Engineer: A proline juts from a loop beside the helices of our site, on the carrier domain of an adenylate-forming reductase from Aspergillus terreus. The binder is a nanobody, numbered sequentially rather than by an antibody scheme.

Target: DSLEEDLKDLIQREIGWKISPSEWLQDSDLFELGMNSLQAIRLHRLLLSSLPVDSRERVGADFVYRSPSVSKLGASLRHLA

Starting binder: EVQLVESGGGLVQPGGSLRLSCAASGFTVSIAGMSWVRQAPGKGLEWIGRILLFDTTSYNPSLKSLVTISRDNSKNTLYLQMNSLRAEDTATYYCARIGPYPSPNPIEGLDYWGQGTTVTVSS

Computed backbone of the complex, before any changes:
Amino acid sequence: DSLEEDLKDLIQREIGWKISPSEWLQDSDLFELGMNSLQAIRLHRLLLSSLPVDSRERVGADFVYRSPSVSKLGASLRHLA
Amino acid sequence: EVQLVESGGGLVQPGGSLRLSCAASGFTVSIAGMSWVRQAPGKGLEWIGRILLFDTTSYNPSLKSLVTISRDNSKNTLYLQMNSLRAEDTATYYCARIGPYPSPNPIEGLDYWGQGTTVTVSS
Repeated sequence: DSLEEDLKDLIQREIGWKISPSEWLQDSDLFELGMNSLQAIRLHRLLLSSLPVDSRERVGADFVYRSPSVSKLGASLRHLA
Repeated sequence: EVQLVESGGGLVQPGGSLRLSCAASGFTVSIAGMSWVRQAPGKGLEWIGRILLFDTTSYNPSLKSLVTISRDNSKNTLYLQMNSLRAEDTATYYCARIGPYPSPNPIEGLDYWGQGTTVTVSS
């Protein structure tokens, strides 16, 4: 799934978080893998830059906490499309 | 560090076509919102268009028939295809990343800009 691969790349490149390919395959909760609140805030801001203005109000500060895995983030973003 | 580098500008004849490239580093272009903007000599900035998540594009209505924005995720590169070029399309062309804050003015929300590449349309 290209969106999920792009999200994994975003997290690793922009957040600076190295997770093995096998850990990504398990679709683990990002906070269980060690994502902290500053990393969640940065991820949230980066996602806002890719969305239409009228969708951005639906992506509040708790968006990552409500969708805490790559597949859940992807599903939530697809609903905004 | 976020960097954007435009290339592909140059001299082109009226009626010609040109594809500009914008190589990105420090972020993943496929999941970012990206815009193209141009500035003709002695004029203000003119927004050309943008590409958002899911390759959703929108364009300045006055340019929509002449331009196409795309990206190649494997090269982390954004493209602007321009067709049927006219002398009035002579400008410096910039790529820019869309920032996280809403703005009705599509130029005001751009947080990182490339240095630009110059296109000259002349006989």

Analyst: The complexes are computed models, so every outcome is predicted rather than measured. That proline, target Pro52, initially lies against binder Leu52.

Engineer: Ser103 in CDR3 has no lasting target contact. Does Ser103→Phe push affinity up or down?

Analyst: Neither direction, the prediction suggests. Phenylalanine finds no steady partner either, so serine stays.

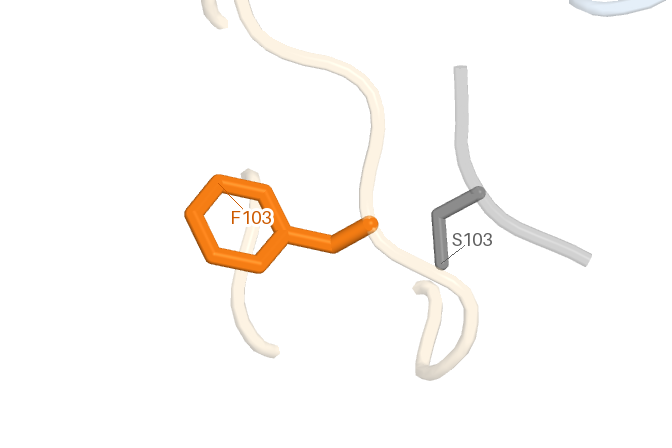
Ser103→Phe, with the old side chain gray and the new one orange; target residues, otherwise blue, are too distant to appear. Here and below, any dashes link polar atoms that lie close in one sampled model; the discussion ignores those that don't recur across predictions.

Engineer: Leu52 in CDR2 rests against target Ser50 and Pro52. Does Leu52→Ala retain less affinity than the parent sequence?

Analyst: No, it is predicted to hold more, and we keep it. Alanine touches target Leu51 and Pro52. Binder Thr56 gains target Pro52 and binder Pro100 gains Leu46, while binder Ile31 and Leu53 lose packing against Leu10 and Ser50, respectively. A smaller side chain may let the loop settle better.

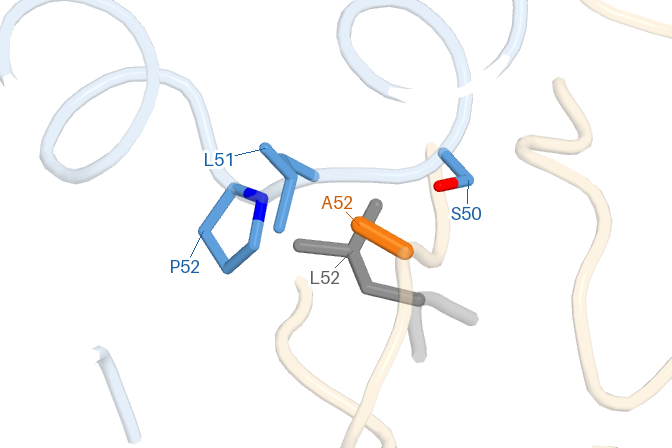
Leu52→Ala beside target Ser50, Leu51 and Pro52.

Engineer: Phe54 in CDR2 covers target Leu77, Arg78 and Ala81. True or false: Phe54→Asp boosts affinity.

Analyst: False; predicted affinity drops sharply, and no reliable binding arrangement emerges. Despite the nearby arginine, a carboxylate probably suits this largely nonpolar patch poorly.

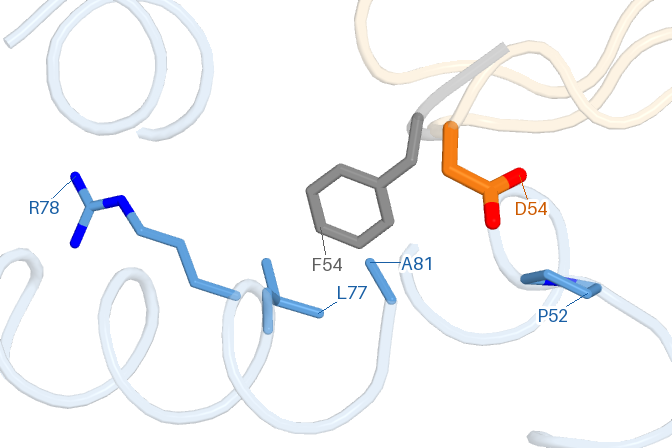
Phe54→Asp beside target Pro52, Leu77, Arg78 and Ala81.

Engineer: On that same patch, is binding gained or reduced with Phe54→Met?

Analyst: Greatly reduced in the prediction, with the binder's placement uncertain. Methionine is nonpolar but flexible, so greasiness alone seems insufficient.

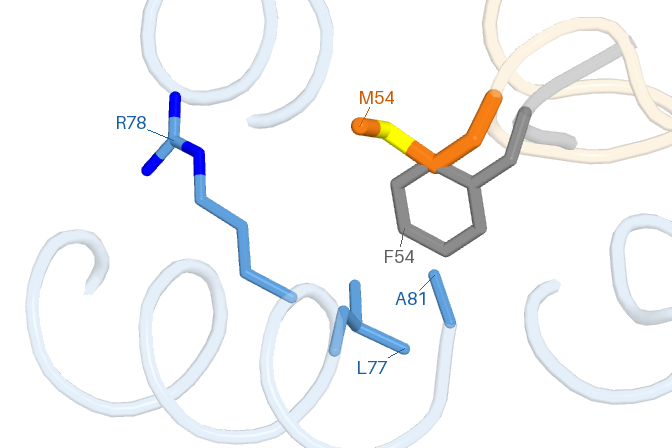
Phe54→Met beside target Leu77, Arg78 and Ala81.

Engineer: And does Phe54→Val bind less or more avidly than the parent sequence?

Analyst: Far less avidly, as modelled, again without a dependable pose. Together these substitutions suggest that the patch favors a broad, flat ring. Phe54 stays.

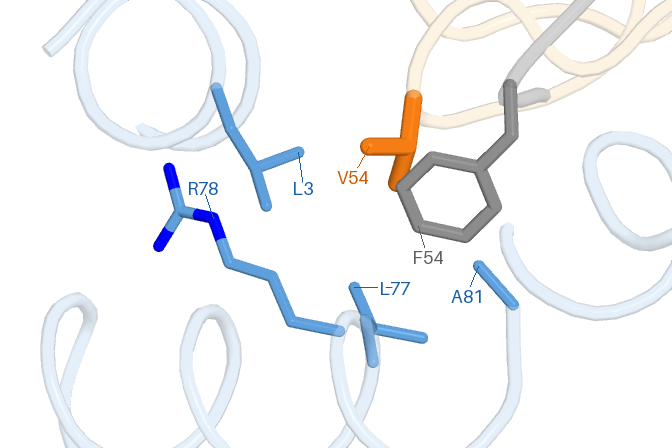
Phe54→Val beside target Leu3, Leu77, Arg78 and Ala81.

Engineer: Phe27 in CDR1 grazes target Arg13, and Leu53 in CDR2 shares a backbone hydrogen bond with target Ser50. If we make Phe27→Tyr/Leu53→Phe, do we lose affinity?

Analyst: Yes, predicted affinity falls steeply, and the complex is too uncertain to read. A ring at 53 might disturb that backbone pairing, but either substitution could be responsible.

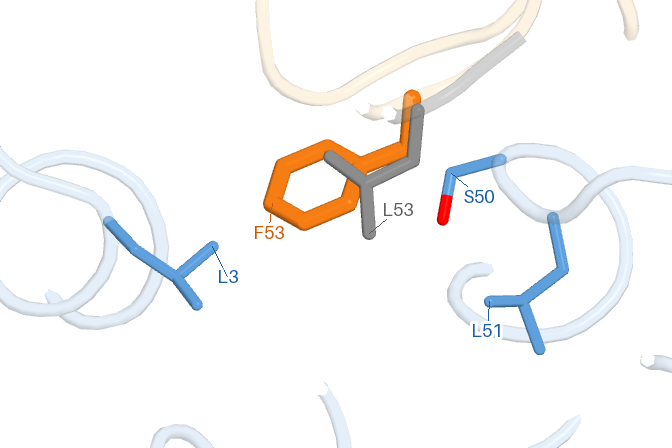
Leu53→Phe, laid onto the parent's pose, beside target Leu3, Ser50 and Leu51.

Engineer: Thr56 in CDR2 leans on target Pro52. Which way does Thr56→Tyr move affinity?

Analyst: Far down, by prediction, with no trustworthy placement. Tyrosine may be too large for the space beside the proline.

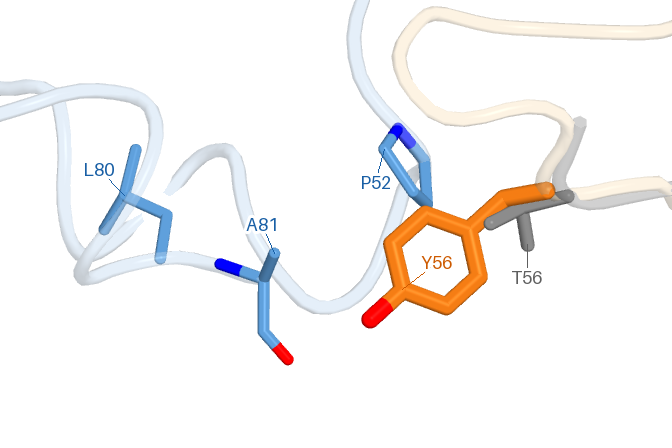
Thr56→Tyr beside target Pro52, Leu80 and Ala81.

Engineer: Arg97 in CDR3 forms a salt bridge with target Glu14. Does Arg97→Glu retain less affinity?

Analyst: Yes, much less is predicted, and the binder finds no convincing position. Reversing the charge probably turns attraction into repulsion. The parent sequence still carries only Leu52→Ala.

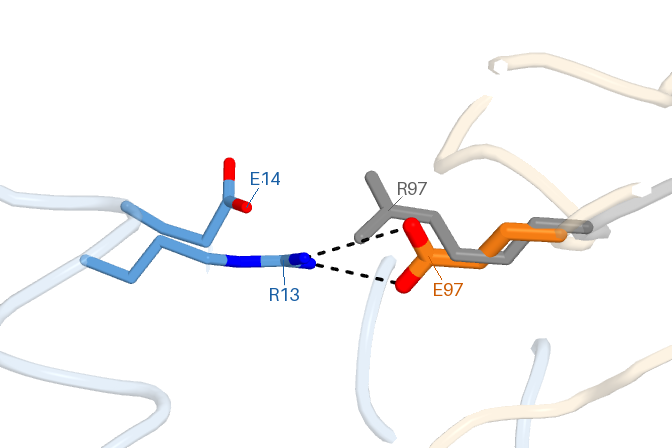
Arg97→Glu beside target Arg13 and Glu14.

Engineer: Thr28 in CDR1 touches target Asp6. True or false: Thr28→Arg raises affinity.

Analyst: True, predicted affinity goes up. Arginine lies against target Asp6 and Asp9 and forms salt bridges with both. They sit about a helical turn apart, so one long, positive side chain can span them, which likely explains the gain. Arg28 joins the parent sequence.

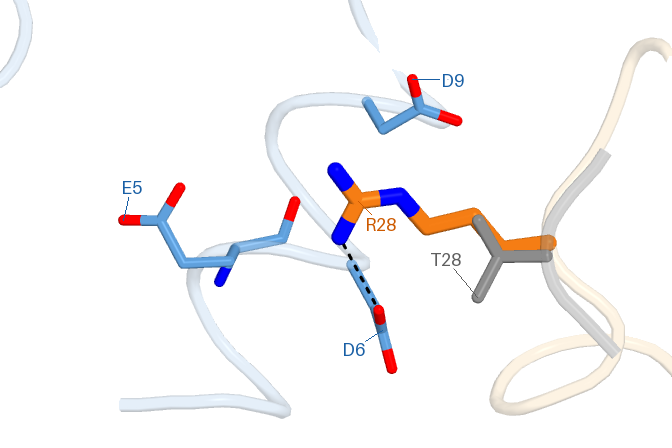
Thr28→Arg beside target Glu5, Asp6 and Asp9.

Engineer: Binder Thr56 still sits against target Pro52. Is binding gained or reduced with Thr56→Val?

Analyst: Gained, in the prediction, and we carry it forward. Valine keeps the contact, replacing a hydroxyl with a methyl. Unlike tyrosine, it adds little bulk, and its nonpolar surface plausibly suits the proline ring. The gain comes despite binder Arg50 now lying near the similarly charged target Arg56.

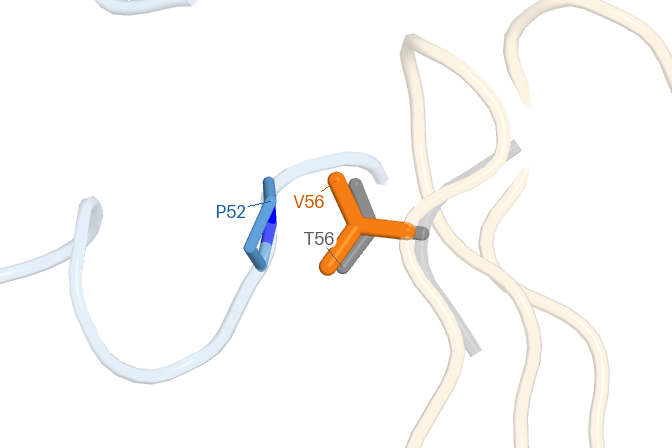
Thr56→Val beside target Pro52.

Engineer: Binder Arg28 bridges target Asp6 and Asp9 and hydrogen-bonds to the Glu5 backbone. Ile31, also in CDR1, touches target Asp6 and Leu7. Does Arg28→Lys/Ile31→Trp bind less or more avidly?

Analyst: Much less avidly, as computed, with no clear pose. Lysine keeps the charge but lacks arginine's forked hydrogen-bonding tip, and tryptophan may crowd the helix. This step cannot separate those effects.

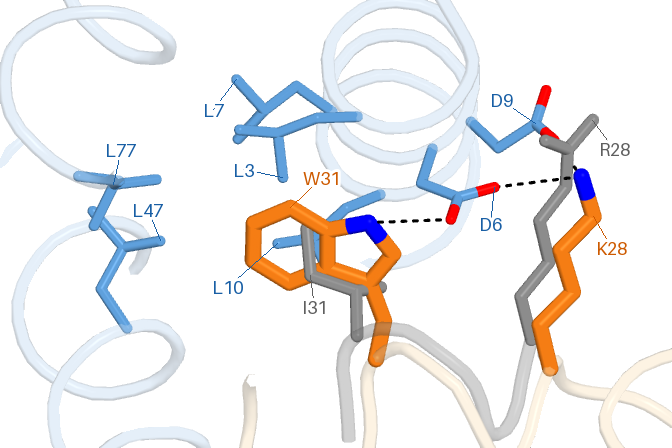
Arg28→Lys/Ile31→Trp among target residues including Asp6, Leu7, Asp9 and Leu10.

Engineer: Ile98 in CDR3 contacts target Ser49, while binder Arg28 holds those aspartates. Do we lose affinity with Arg28→Ile/Ile98→Asp?

Analyst: Yes, predicted affinity falls a long way. Ile28 touches target Asp9 without any salt bridge, while Asp98 forms one with target Arg56. Binder Gly33 and Arg50 gain hydrogen bonds to the target's Ser49 backbone, but binder Ala52, Tyr101 and Pro102 lose some packing. The new polar contacts apparently cannot repay the losses, though neither substitution is tested alone.

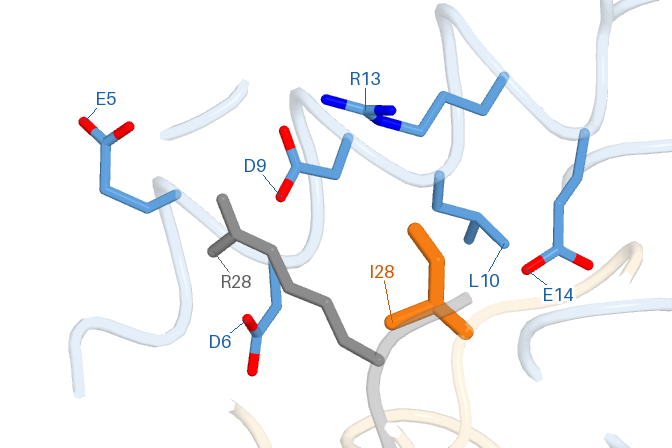
Arg28→Ile near target residues including Glu5, Asp6 and Asp9.

Engineer: Pro104 in CDR3 has no consistent partner on the target. Does Pro104→Asp send affinity up or down?

Analyst: Neither, it seems; predicted binding is about level. Aspartate also makes no steady contact, and although binder Arg50 is no longer close to target Arg56, no clear benefit follows. Proline stays.

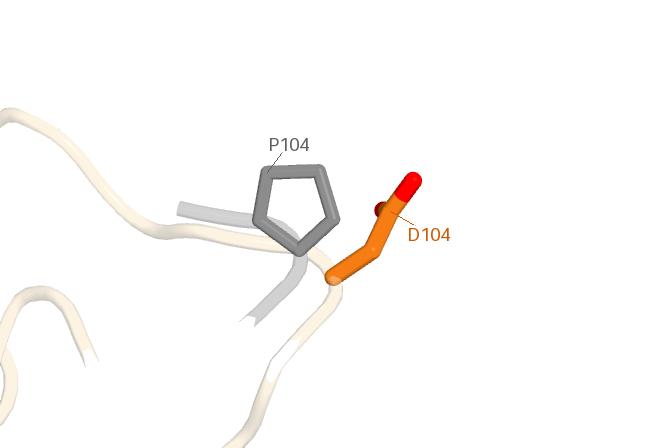
Pro104→Asp, with no target residue near enough to draw.

Engineer: Binder Phe27 only brushes target Arg13. Does Phe27→Glu hold less affinity than the parent sequence?

Analyst: Yes, far less in the prediction, even though glutamate forms a salt bridge with Arg13. Binder Arg97 now sits near target Arg13 and Arg42, both positive. Binder Leu53 trades target Leu77 for Leu51, and binder Pro102 loses Leu48 and Arg56. The phenylalanine may support CDR1's shape, so a residue with little target contact can still matter.

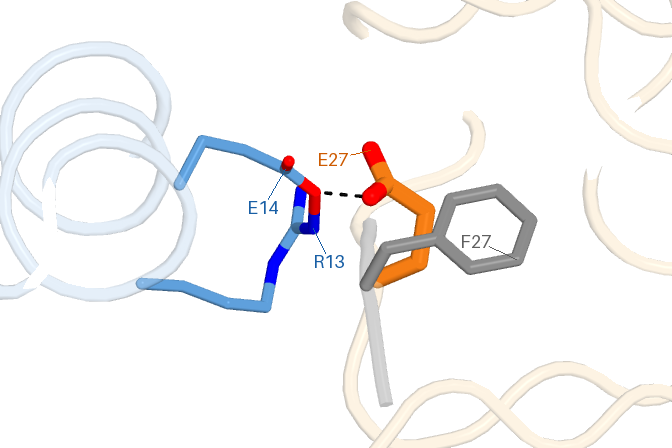
Phe27→Glu beside target Arg13 and Glu14.

Engineer: Ser30 in CDR1 hydrogen-bonds to target Asp6, and Ser58 in CDR2 has no stable contact. True or false: Ser30→Arg/Ser58→Asp boosts affinity.

Analyst: True, computed affinity rises, and both substitutions are kept. Arg30 forms a salt bridge with target Asp6 and lies along Asp1 and Ser2, hydrogen-bonding to their backbones. Asp58 has no steady partner, and binder Leu53 and Pro102 lose target Leu77 and Leu48, respectively. The new contacts offer a plausible reason, but the gain belongs to the pair.

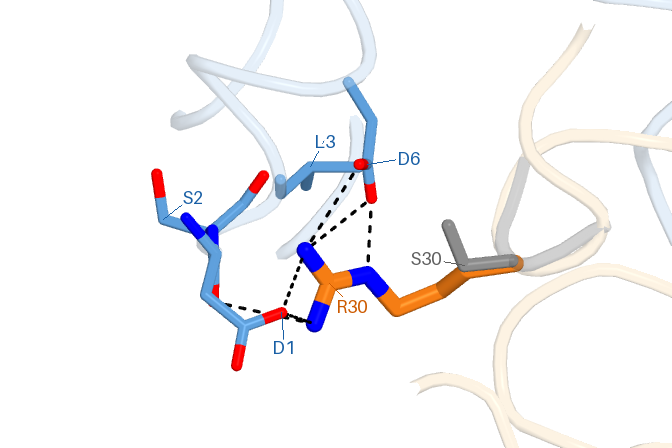
Ser30→Arg beside target Asp1, Ser2, Leu3 and Asp6.

Engineer: Gly26 in CDR1 skims target Arg13, and Pro100 in CDR3 rests on target Arg45 and Leu46. Is binding gained or reduced with Gly26→Tyr/Pro100→Tyr?

Analyst: Heavily reduced, by prediction. Tyr26 hardly reaches Arg13. Tyr100 hydrogen-bonds to target Glu14 and contacts Arg42 and Leu46. Binder Leu53 regains target Leu77, while binder Arg30 loses packing against Asp6. These contacts do not explain so large a drop; replacing glycine or proline may strain the loops.

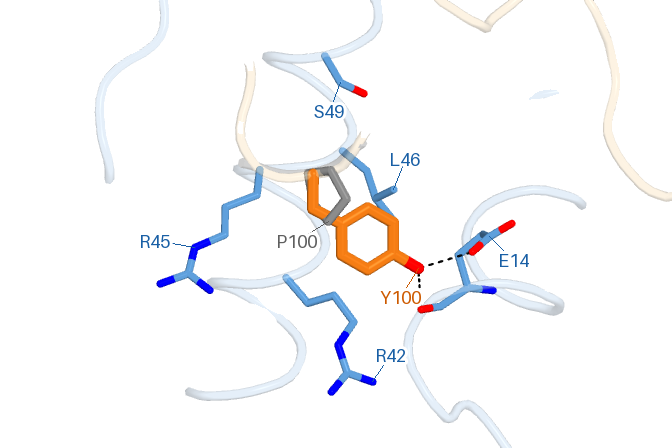
Pro100→Tyr beside target Glu14, Arg42, Arg45, Leu46 and Ser49.

Engineer: Which design comes out best overall?

Analyst: Thr28→Arg/Ser30→Arg/Leu52→Ala/Thr56→Val/Ser58→Asp, which has a confidently modelled interface and is predicted to bind far better than the start.

Its sequence: EVQLVESGGGLVQPGGSLRLSCAASGFRVRIAGMSWVRQAPGKGLEWIGRIALFDVTDYNPSLKSLVTISRDNSKNTLYLQMNSLRAEDTATYYCARIGPYPSPNPIEGLDYWGQGTTVTVSS

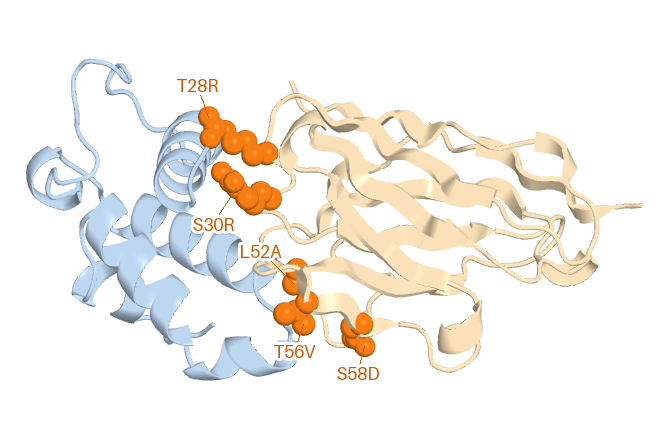
The final complex, with the target pale blue, the binder pale orange and the substituted side chains as orange spheres.

Engineer: What does this target want from a binder?

Analyst: The predictions favor positive side chains facing its acidic first helix: binder Arg28 at Asp6 and Asp9, Arg97 at Glu14, and probably Arg30 at Asp6. Around target Pro52 they favor compact nonpolar residues, alanine at binder position 52 and valine at 56. They also favor keeping the ring of binder Phe54 against target Leu77 and Ala81. The best design retains Ile31 on target Leu7, the Leu53 backbone bond to target Ser50, and Pro100 on target Arg45 and Leu46, though no step isolates those positions.

They argue against aspartate, methionine or valine at 54, tyrosine at 56, and glutamate at 27 or 97. They also warn against judging a substitution by a new salt bridge or hydrogen bond alone, since predicted binding can fall sharply even as one forms.